Student: The target is archaeal elongation factor 1-beta: MGDVIVLIRVMPEDVGTDIEAIREEVKKRIPEGVRLRGLETKDIAFGLKAINVVVQMKDGAGGPDAVQQSFEKIPHVQSAEIMDMGLL

The starting antibody Fv, numbered sequentially along each chain, is: VH: QVQLVQSGAEVKKPGASVKVSCETSGYTFTSYSYSWVRQAPGHGLEWMGWIGRNPDFTNYAQKLQGRVTMTTDTSTSTAYMELRSLRSDDTAVYYCARSQWFFSPFDYWGQGTLVTVSS VL: DIQMTQSPSSVSASVGDRVTITCRASQGIDIFLAWFQHKPGKAPKLLIYAASNLQSGVPSRFSGSGSGTDFTLTISSLQPEDFATYYCQQGYNLTRTFGQGTRLEIK

Modelled complex:
């Protein structure tokens, strides 16, 4: 009945990837009806960074998977993985 | 019947490390996430960080980044918080708290562990 | 970081009084606010989650309201066991922030 919140980790291709460009693409690719609640860059290891994205949407119709798949298509993104999700 | 039981009080010197345990029972350990919260004498509650149901995902308070590590051990249903390079202002009661995930409320808490850091 | 400011810092009231405690967020947090009761020597206790939902086992004299930046905890008829410090906590973003606390004293 309520909203679902999804945590997605976006991994760049390598250490030299322009993280700010990926962050801007994430913002542009937030679908209609989805709210961006958080966008944080986090150090992973060996200089590699990840982008943690938190989105909120109404429960239903494959919404989390659609957002994850949109992020995978961002240039220079290695992967976008749903790390956690839950209902409010 | 939900219980979070923390390890006993500790006295440490500046520069040392402490690892506090939070042993759980009465529910499925892996269905929950764990936060750590501390309270220094005369101060309010301070959130320290969180470890997710996916333990690869942790998020720590910025002031503690680099000094804190949170882990879980599913074989013992226990959450751990390790704080390194202790200072006297780390003297506090440390609490574990569960939530179904990061955005859920902290519905059950451990009894608290007093950590005293003194030279 | 989202800062949470509680008011008042302390309050003294009589049994049976209606007591109101407020919490203000430095930015909009929708309804993602919880209230905790904390007594010396005990673990904090969840009272209210999602701004207005009463946690199971909490007496109905406790209620919460608000959204956005301004939130209120109300105790409709104060009881002796309600002597405690009360904290709000935001859970909107990837951090949790507690307010500084409100100490409730029974006259």
């Amino acid at each position: 009945m309520g909203d679902v919140i999804v945590l997605i980790r976006v991994m760049p291709e390598d250490v030299g990837t322009d993280i700010e460009a990926i962050r801007e693409e994430v913002k542009k690719r937030i679908p209609e009806g989805v709210r961006l609640r958080g966008l944080e860059t986090k150090d992973i290891a060996f200089g590699l960074k990840a982008i943690n994205v938190v989105v909120q949407m109404k429960d239903g119709a494959g919404g989390p998977d659609a957002v994850q798949q949109s992020f995978e298509k961002i240039p220079h993104v290695q992967s976008a993985e749903i790390m956690d999700m839950g209902l409010l | 019947q939900v219980q979070l039981v923390q390890s006993g009080a500790e006295v440490k010197k500046p520069g040392a490390s402490v690892k506090v345990s939070c042993e759980t029972s009465g529910y499925t350990f892996t269905s929950y996430s764990y936060s750590w919260v501390r309270q220094a004498p005369g101060h309010g509650l301070e959130w320290m960080g969180w470890i997710g149901r996916n333990p690869d995902f942790t998020n720590y308070a910025q002031k503690l980044q680099g000094r804190v590590t949170m882990t879980t051990d599913t074989s013992t249903s226990t959450a751990y918080m390790e704080l390194r390079s202790l200072r006297s202002d780390d003297t506090a009661v440390y609490y574990c708290a569960r939530s179904q995930w990061f955005f859920s409320p902290f519905d059950y808490w451990g009894q608290g562990t007093l950590v005293t850091v003194s030279s | 970081d989202i800062q949470m400011t509680q008011s008042p810092s302390s309050v003294s009231a009589s049994v049976g009084d209606r007591v109101t405690i407020t919490c203000r967020a430095s930015q909009g947090i929708d309804i993602f606010l919880a209230w905790f009761q904390h007594k010396p020597g005990k673990a904090p206790k969840l009272l209210i989650y999602a701004a207005s939902n009463l946690q199971s086992g909490v007496p109905s004299r406790f209620s919460g309201s608000g959204s956005g930046t301004d939130f209120t905890l109300t105790i409709s008829s104060l009881q002796p066991e309600d002597f405690a410090t009360y904290y709000c906590q935001q859970g909107y973003n990837l951090t949790r922030t507690f307010g500084q606390g409100t100490r409730l004293e029974i006259k």

All structures and effects on binding here come from computational prediction, with none measured.

What does heavy S33H do as a first step?

Tutor: It ranks lower than the start, which remains our reference. The serine in CDR-H1 has no stable contact, while histidine hydrogen-bonds to target D84. Nearby, heavy F102 gains packing on target L7 and D84, but heavy W101 loses target I5 and D84. The new bond apparently does not pay for that rearrangement.

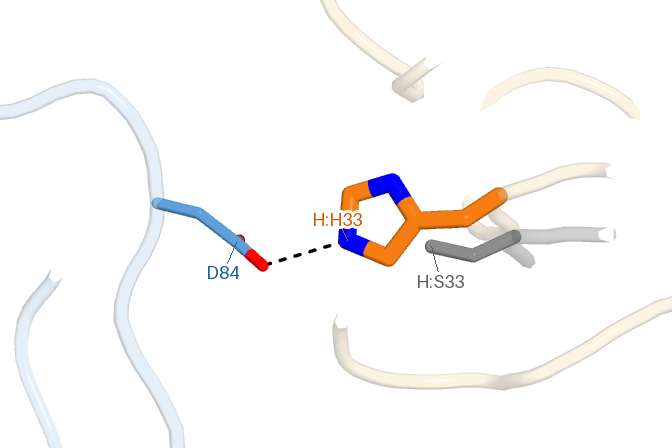
Heavy S33H beside target D84, with the old side chain gray, the new one orange and target residues blue. Here and below, any dashes link polar atoms that lie close in one sampled model; the text goes by what most predictions agree on, which may be fewer bonds.

Student: What about heavy F57N with light Y92D?

Tutor: Predicted binding is weaker, so neither is kept. Heavy F57 lies against target L7, N52 and M83, whereas asparagine reaches only M83. Light D92 keeps the backbone hydrogen bond to target R37 and trades ring packing for a salt bridge. Lost aromatic packing may outweigh the charge pair, though either edit could be responsible.

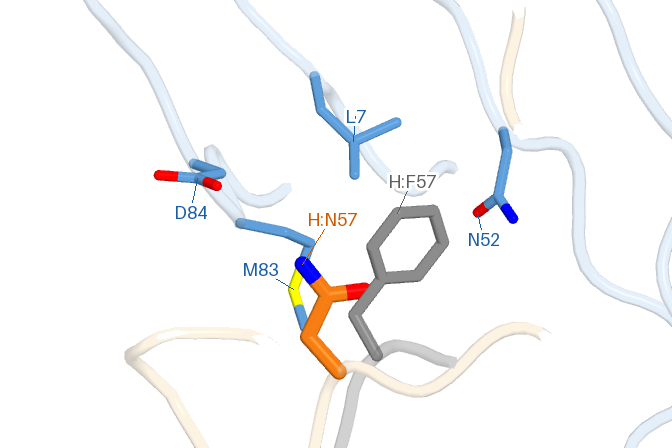
Heavy F57N with target L7, N52, M83 and D84.

Student: How does heavy R53L fare?

Tutor: It is expected to hurt, and the reference stands. This CDR-H2 arginine forms a salt bridge with target D84 and a hydrogen bond to the backbone of target M85. A leucine side chain can do neither, which plausibly explains the result, but its own placement is too uncertain to describe.

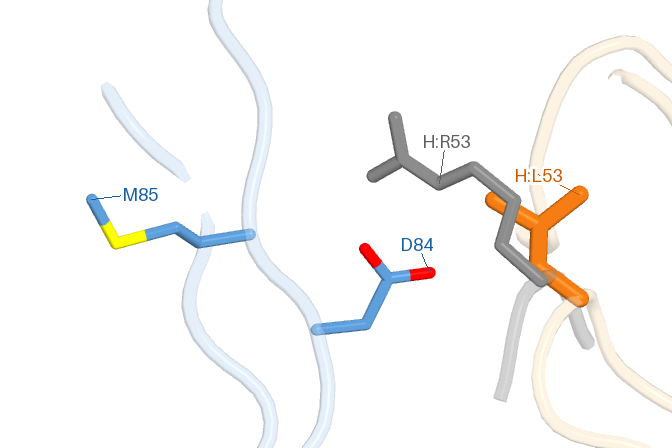
Heavy R53L near target D84 and M85.

Student: And heavy W101S, in CDR-H3?

Tutor: That comes out ahead in the prediction and becomes the reference. Tryptophan covers target I5, D84, M85 and G86, while serine only grazes D84 and M85. However, heavy F102 now meets target I5 and L7, and heavy W50 also reaches L7, although heavy F103 leaves target V54. Removing one bulky ring seems to let the others settle better.

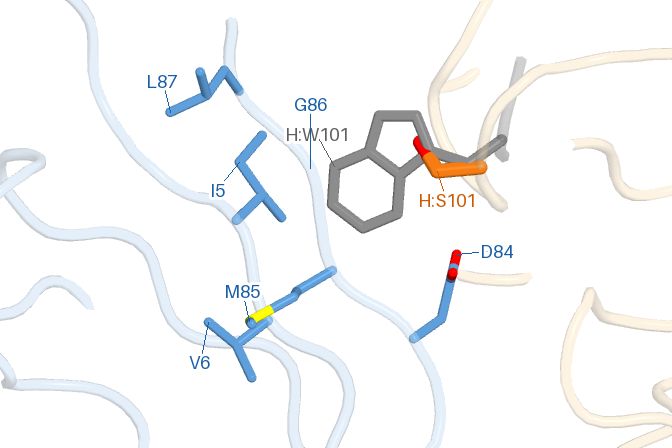
Heavy W101S with target I5, D84, M85 and G86.

Student: What happens with heavy F103W?

Tutor: Predicted binding is stronger, and the edit carries forward. Phenylalanine touches target I5, G86, L87 and L88; tryptophan keeps I5 and shifts to V54 and D84. Heavy N54 picks up target M83, while the contacts just gained by heavy W50 and F102 disappear. The broader ring may suit these largely hydrophobic strands, but the mixed changes leave the reason unclear.

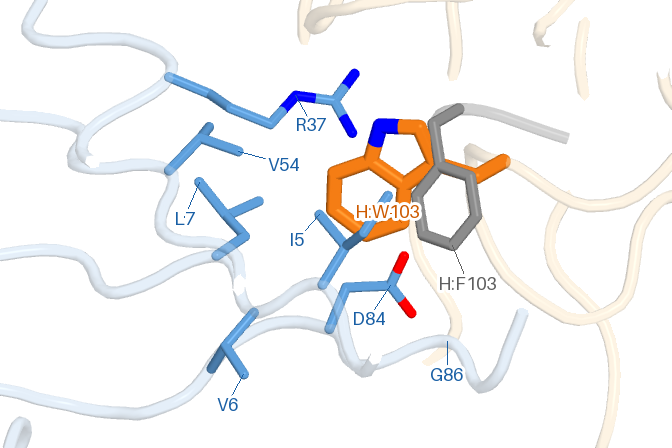
Heavy F103W among target I5, V54, D84 and G86.

Student: Suppose the next step is heavy W50R?

Tutor: It ranks far lower and is dropped. Heavy W50 rests against target D84, so a positive charge might look attractive, yet the arginine variant has no reliably modelled pose. The flat ring may be needed to shape this part of the binding site.

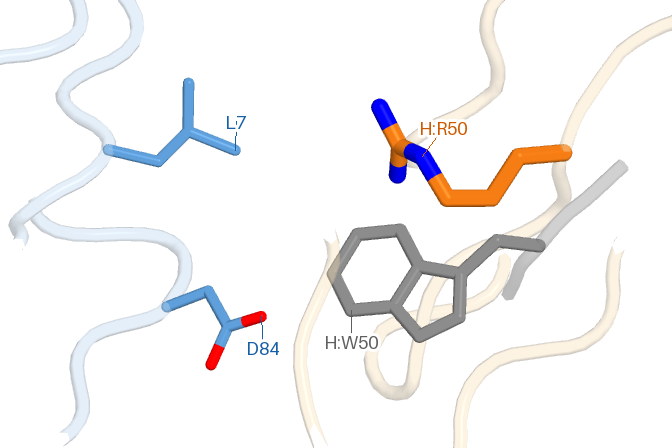
Heavy W50R beside target L7 and D84.

Student: What about heavy D56A, F57Y and W103F together?

Tutor: The set is predicted to be very damaging, so the reference holds. Heavy A56 loses the backbone hydrogen bond to target R9. Heavy Y57 hydrogen-bonds to target E81 and keeps M83, but leaves L7, R9 and N52. Heavy F103 retains target I5 and V54, exchanging D84 for V6 and L7. Undoing the earlier tryptophan edit probably contributes, but its share cannot be separated from the CDR-H2 changes.

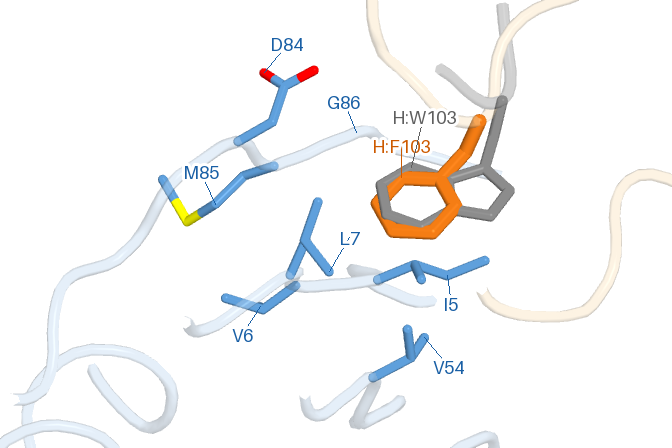
Heavy W103F with target I5, V6, L7, V54 and D84.

Student: How do light D30E and I31K do?

Tutor: They rank higher, and both join the reference. In CDR-L1, aspartate only brushes target R35 and Q56, whereas glutamate, one carbon longer, makes a salt bridge with R35. Light position 31 has no lasting contact before or after. Extra reach is the likely explanation, though the pairing prevents assigning credit.

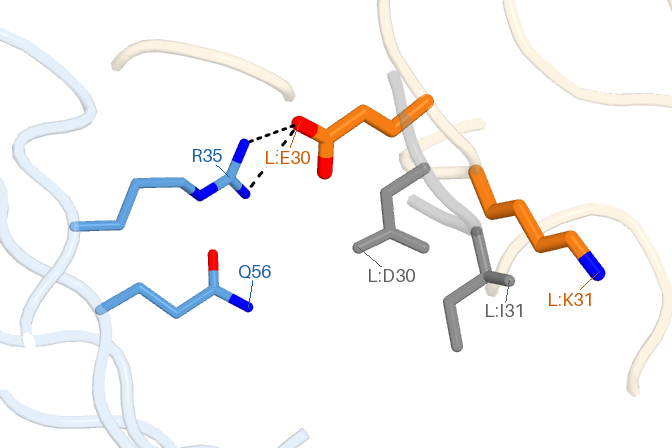
Light D30E and I31K with target R35 and Q56.

Student: And light F32V, in the same loop?

Tutor: Predicted binding is much weaker, so phenylalanine stays. Its ring spans target I5, R37 and L88, while valine hardly reaches R37. Heavy F102 also loses its backbone hydrogen bond to target D84 as CDR-H3 rearranges. Hydrophobic character alone appears insufficient without the ring's size.

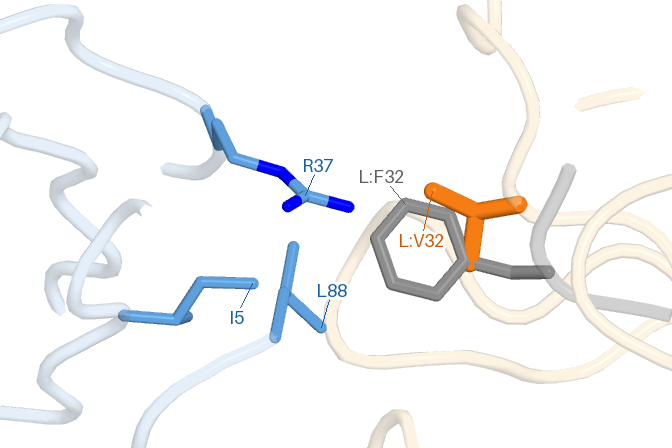
Light F32V near target I5, R37 and L88.

Student: What comes of heavy R53K with light G91S and N93L?

Tutor: This step is predicted to be advantageous and gives a new reference. Lysine preserves both arginine interactions, with target D84 and the M85 backbone. Light position 91 still makes no steady contact. Light L93 nestles against target R37, G38 and V54, where asparagine only skims R37. Meanwhile, heavy S101 gains a hydrogen bond to target D84, heavy F102 regains target I5 and L7, and heavy W103 leaves target V54. Fuller hydrophobic coverage may help, but no single edit is isolated.

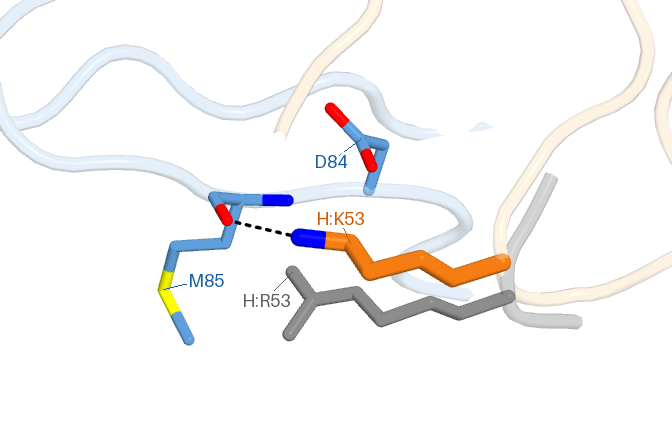
Heavy R53K beside target D84 and M85.

Student: How about heavy N54M, D56W and T58Y?

Tutor: They come out behind in the prediction and are discarded. Heavy position 54 still contacts target M83, and heavy 58 keeps its backbone hydrogen bond to target K42. Heavy W56 gives up the backbone bond to target R9 and lies on M83. Heavy W50 and S101 lose their contacts with target D84, and heavy K53 its bond to target M85. The added bulk seems to disturb the polar network for little return.

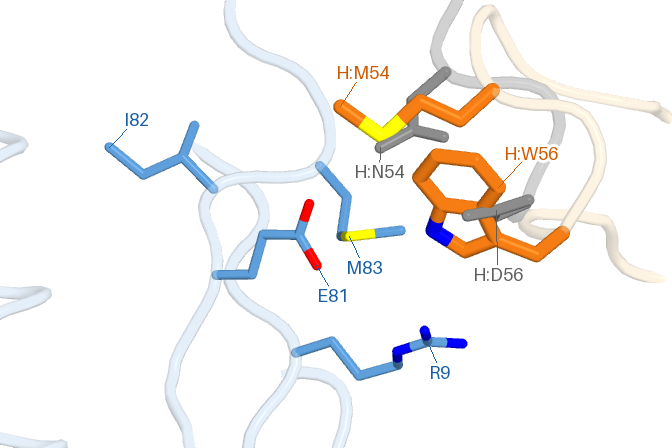
Heavy N54M and D56W with target R9, E81 and M83.

Student: What do heavy W50D, F102W and W103Q give?

Tutor: A design that ranks far lower, leaving the reference unchanged. Heavy D50 loses the packing on target L7 and D84, and may be repelled by that aspartate. Heavy W102 covers much the same patch as phenylalanine but lacks its backbone bond to target D84. Heavy Q103 keeps only target I5, releasing G86, L87 and L88, where the tryptophan sits in the current reference. Replacing two large rings with polar groups is a plausible cause.

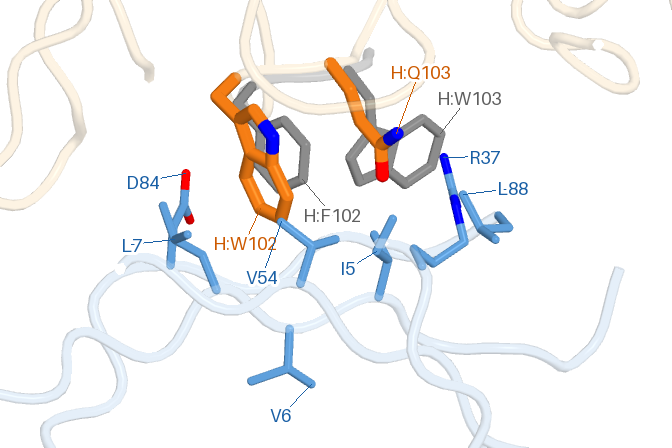
Heavy F102W and W103Q among target I5, L7, V54, D84 and L88.

Student: And heavy N59D alone?

Tutor: It is predicted to be tolerated, ranking about level, and is not adopted. Asparagine makes only glancing contact with target E40 and K42. Aspartate forms salt bridges with target R9 and K42 and a hydrogen bond to N52, but sits near the negative E40. That repulsion, plus lost hydrogen bonds from heavy K53 and D56, may cancel the gains.

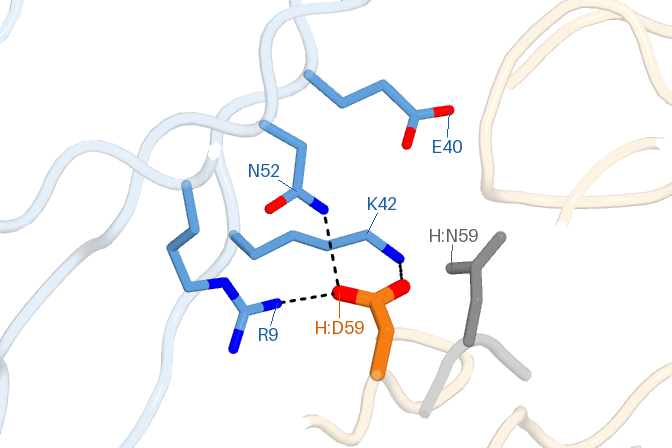
Heavy N59D with target R9, E40, K42 and N52.

Student: What is the effect of heavy F102V?

Tutor: It is expected to hurt, so the ring is retained. Valine keeps the backbone hydrogen bond to target D84 but loses the packing on I5, L7, V54 and D84. Heavy W103 moves onto target V6, L7 and V54, apparently without making up the difference.

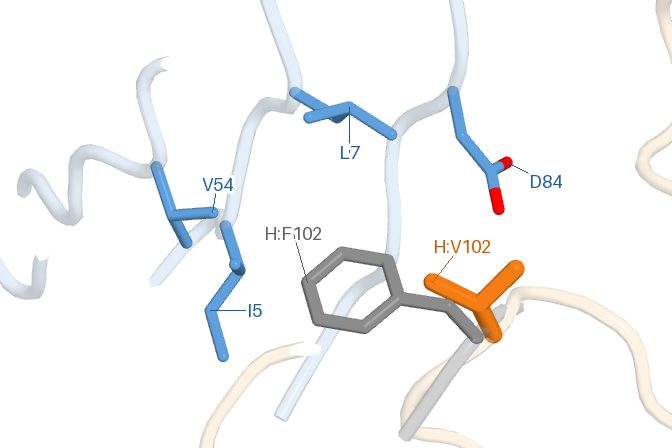
Heavy F102V near target I5, L7, V54 and D84.

Student: How do heavy F57V and light L93I compare with the reference?

Tutor: They fall far behind in the prediction, and neither is kept. Heavy V57 holds only target M83, losing L7, R9 and N52. Light I93 contacts target E40 in place of R37, G38 and V54. New hydrogen bonds form to target D43 and E40, but those from heavy K53 and S101 vanish. Both replacements branch close to the backbone and may fit poorly, though their effects are entangled.

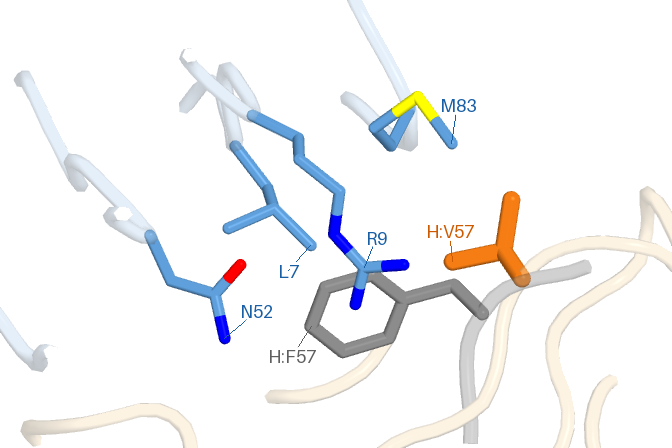
Heavy F57V with target L7, R9, N52 and M83.

Student: Which design is best overall?

Tutor: The one carrying heavy R53K, W101S and F103W with light D30E, I31K, G91S and N93L, which ranks far higher than the start and has a confidently predicted interface.

Its sequence is: VH: QVQLVQSGAEVKKPGASVKVSCETSGYTFTSYSYSWVRQAPGHGLEWMGWIGKNPDFTNYAQKLQGRVTMTTDTSTSTAYMELRSLRSDDTAVYYCARSQSFWSPFDYWGQGTLVTVSS VL: DIQMTQSPSSVSASVGDRVTITCRASQGIEKFLAWFQHKPGKAPKLLIYAASNLQSGVPSRFSGSGSGTDFTLTISSLQPEDFATYYCQQSYLLTRTFGQGTRLEIK

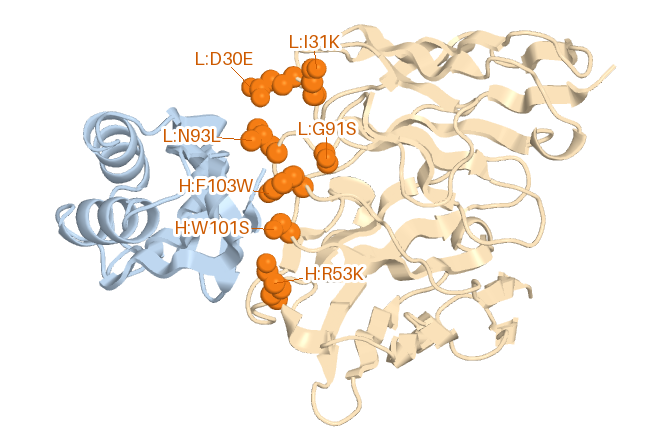
The final complex, with the target pale blue, the binder pale orange and side chains that differ from the start as orange spheres.

Student: So what does this target want from a binder?

Tutor: The predictions favor broad aromatic packing around target I5, L7, V54, M83 and L88, supplied by heavy W50, F57, F102 and W103 and light F32, with light L93 and L94 alongside. A small residue at heavy 101 seems to give those rings room.

They also favor a positive side chain at heavy 53 for target D84, and a long acidic one at light 30 for target R35 and R37, which light Y92 also contacts. The evidence for heavy 57 and light 30, 92 and 93 comes only from combined edits.

The predictions argue against making those key rings small or polar, removing the charge at heavy 53, or crowding CDR-H2. A new hydrogen bond or salt bridge is not expected to help reliably when it displaces existing contacts or sits beside a like charge.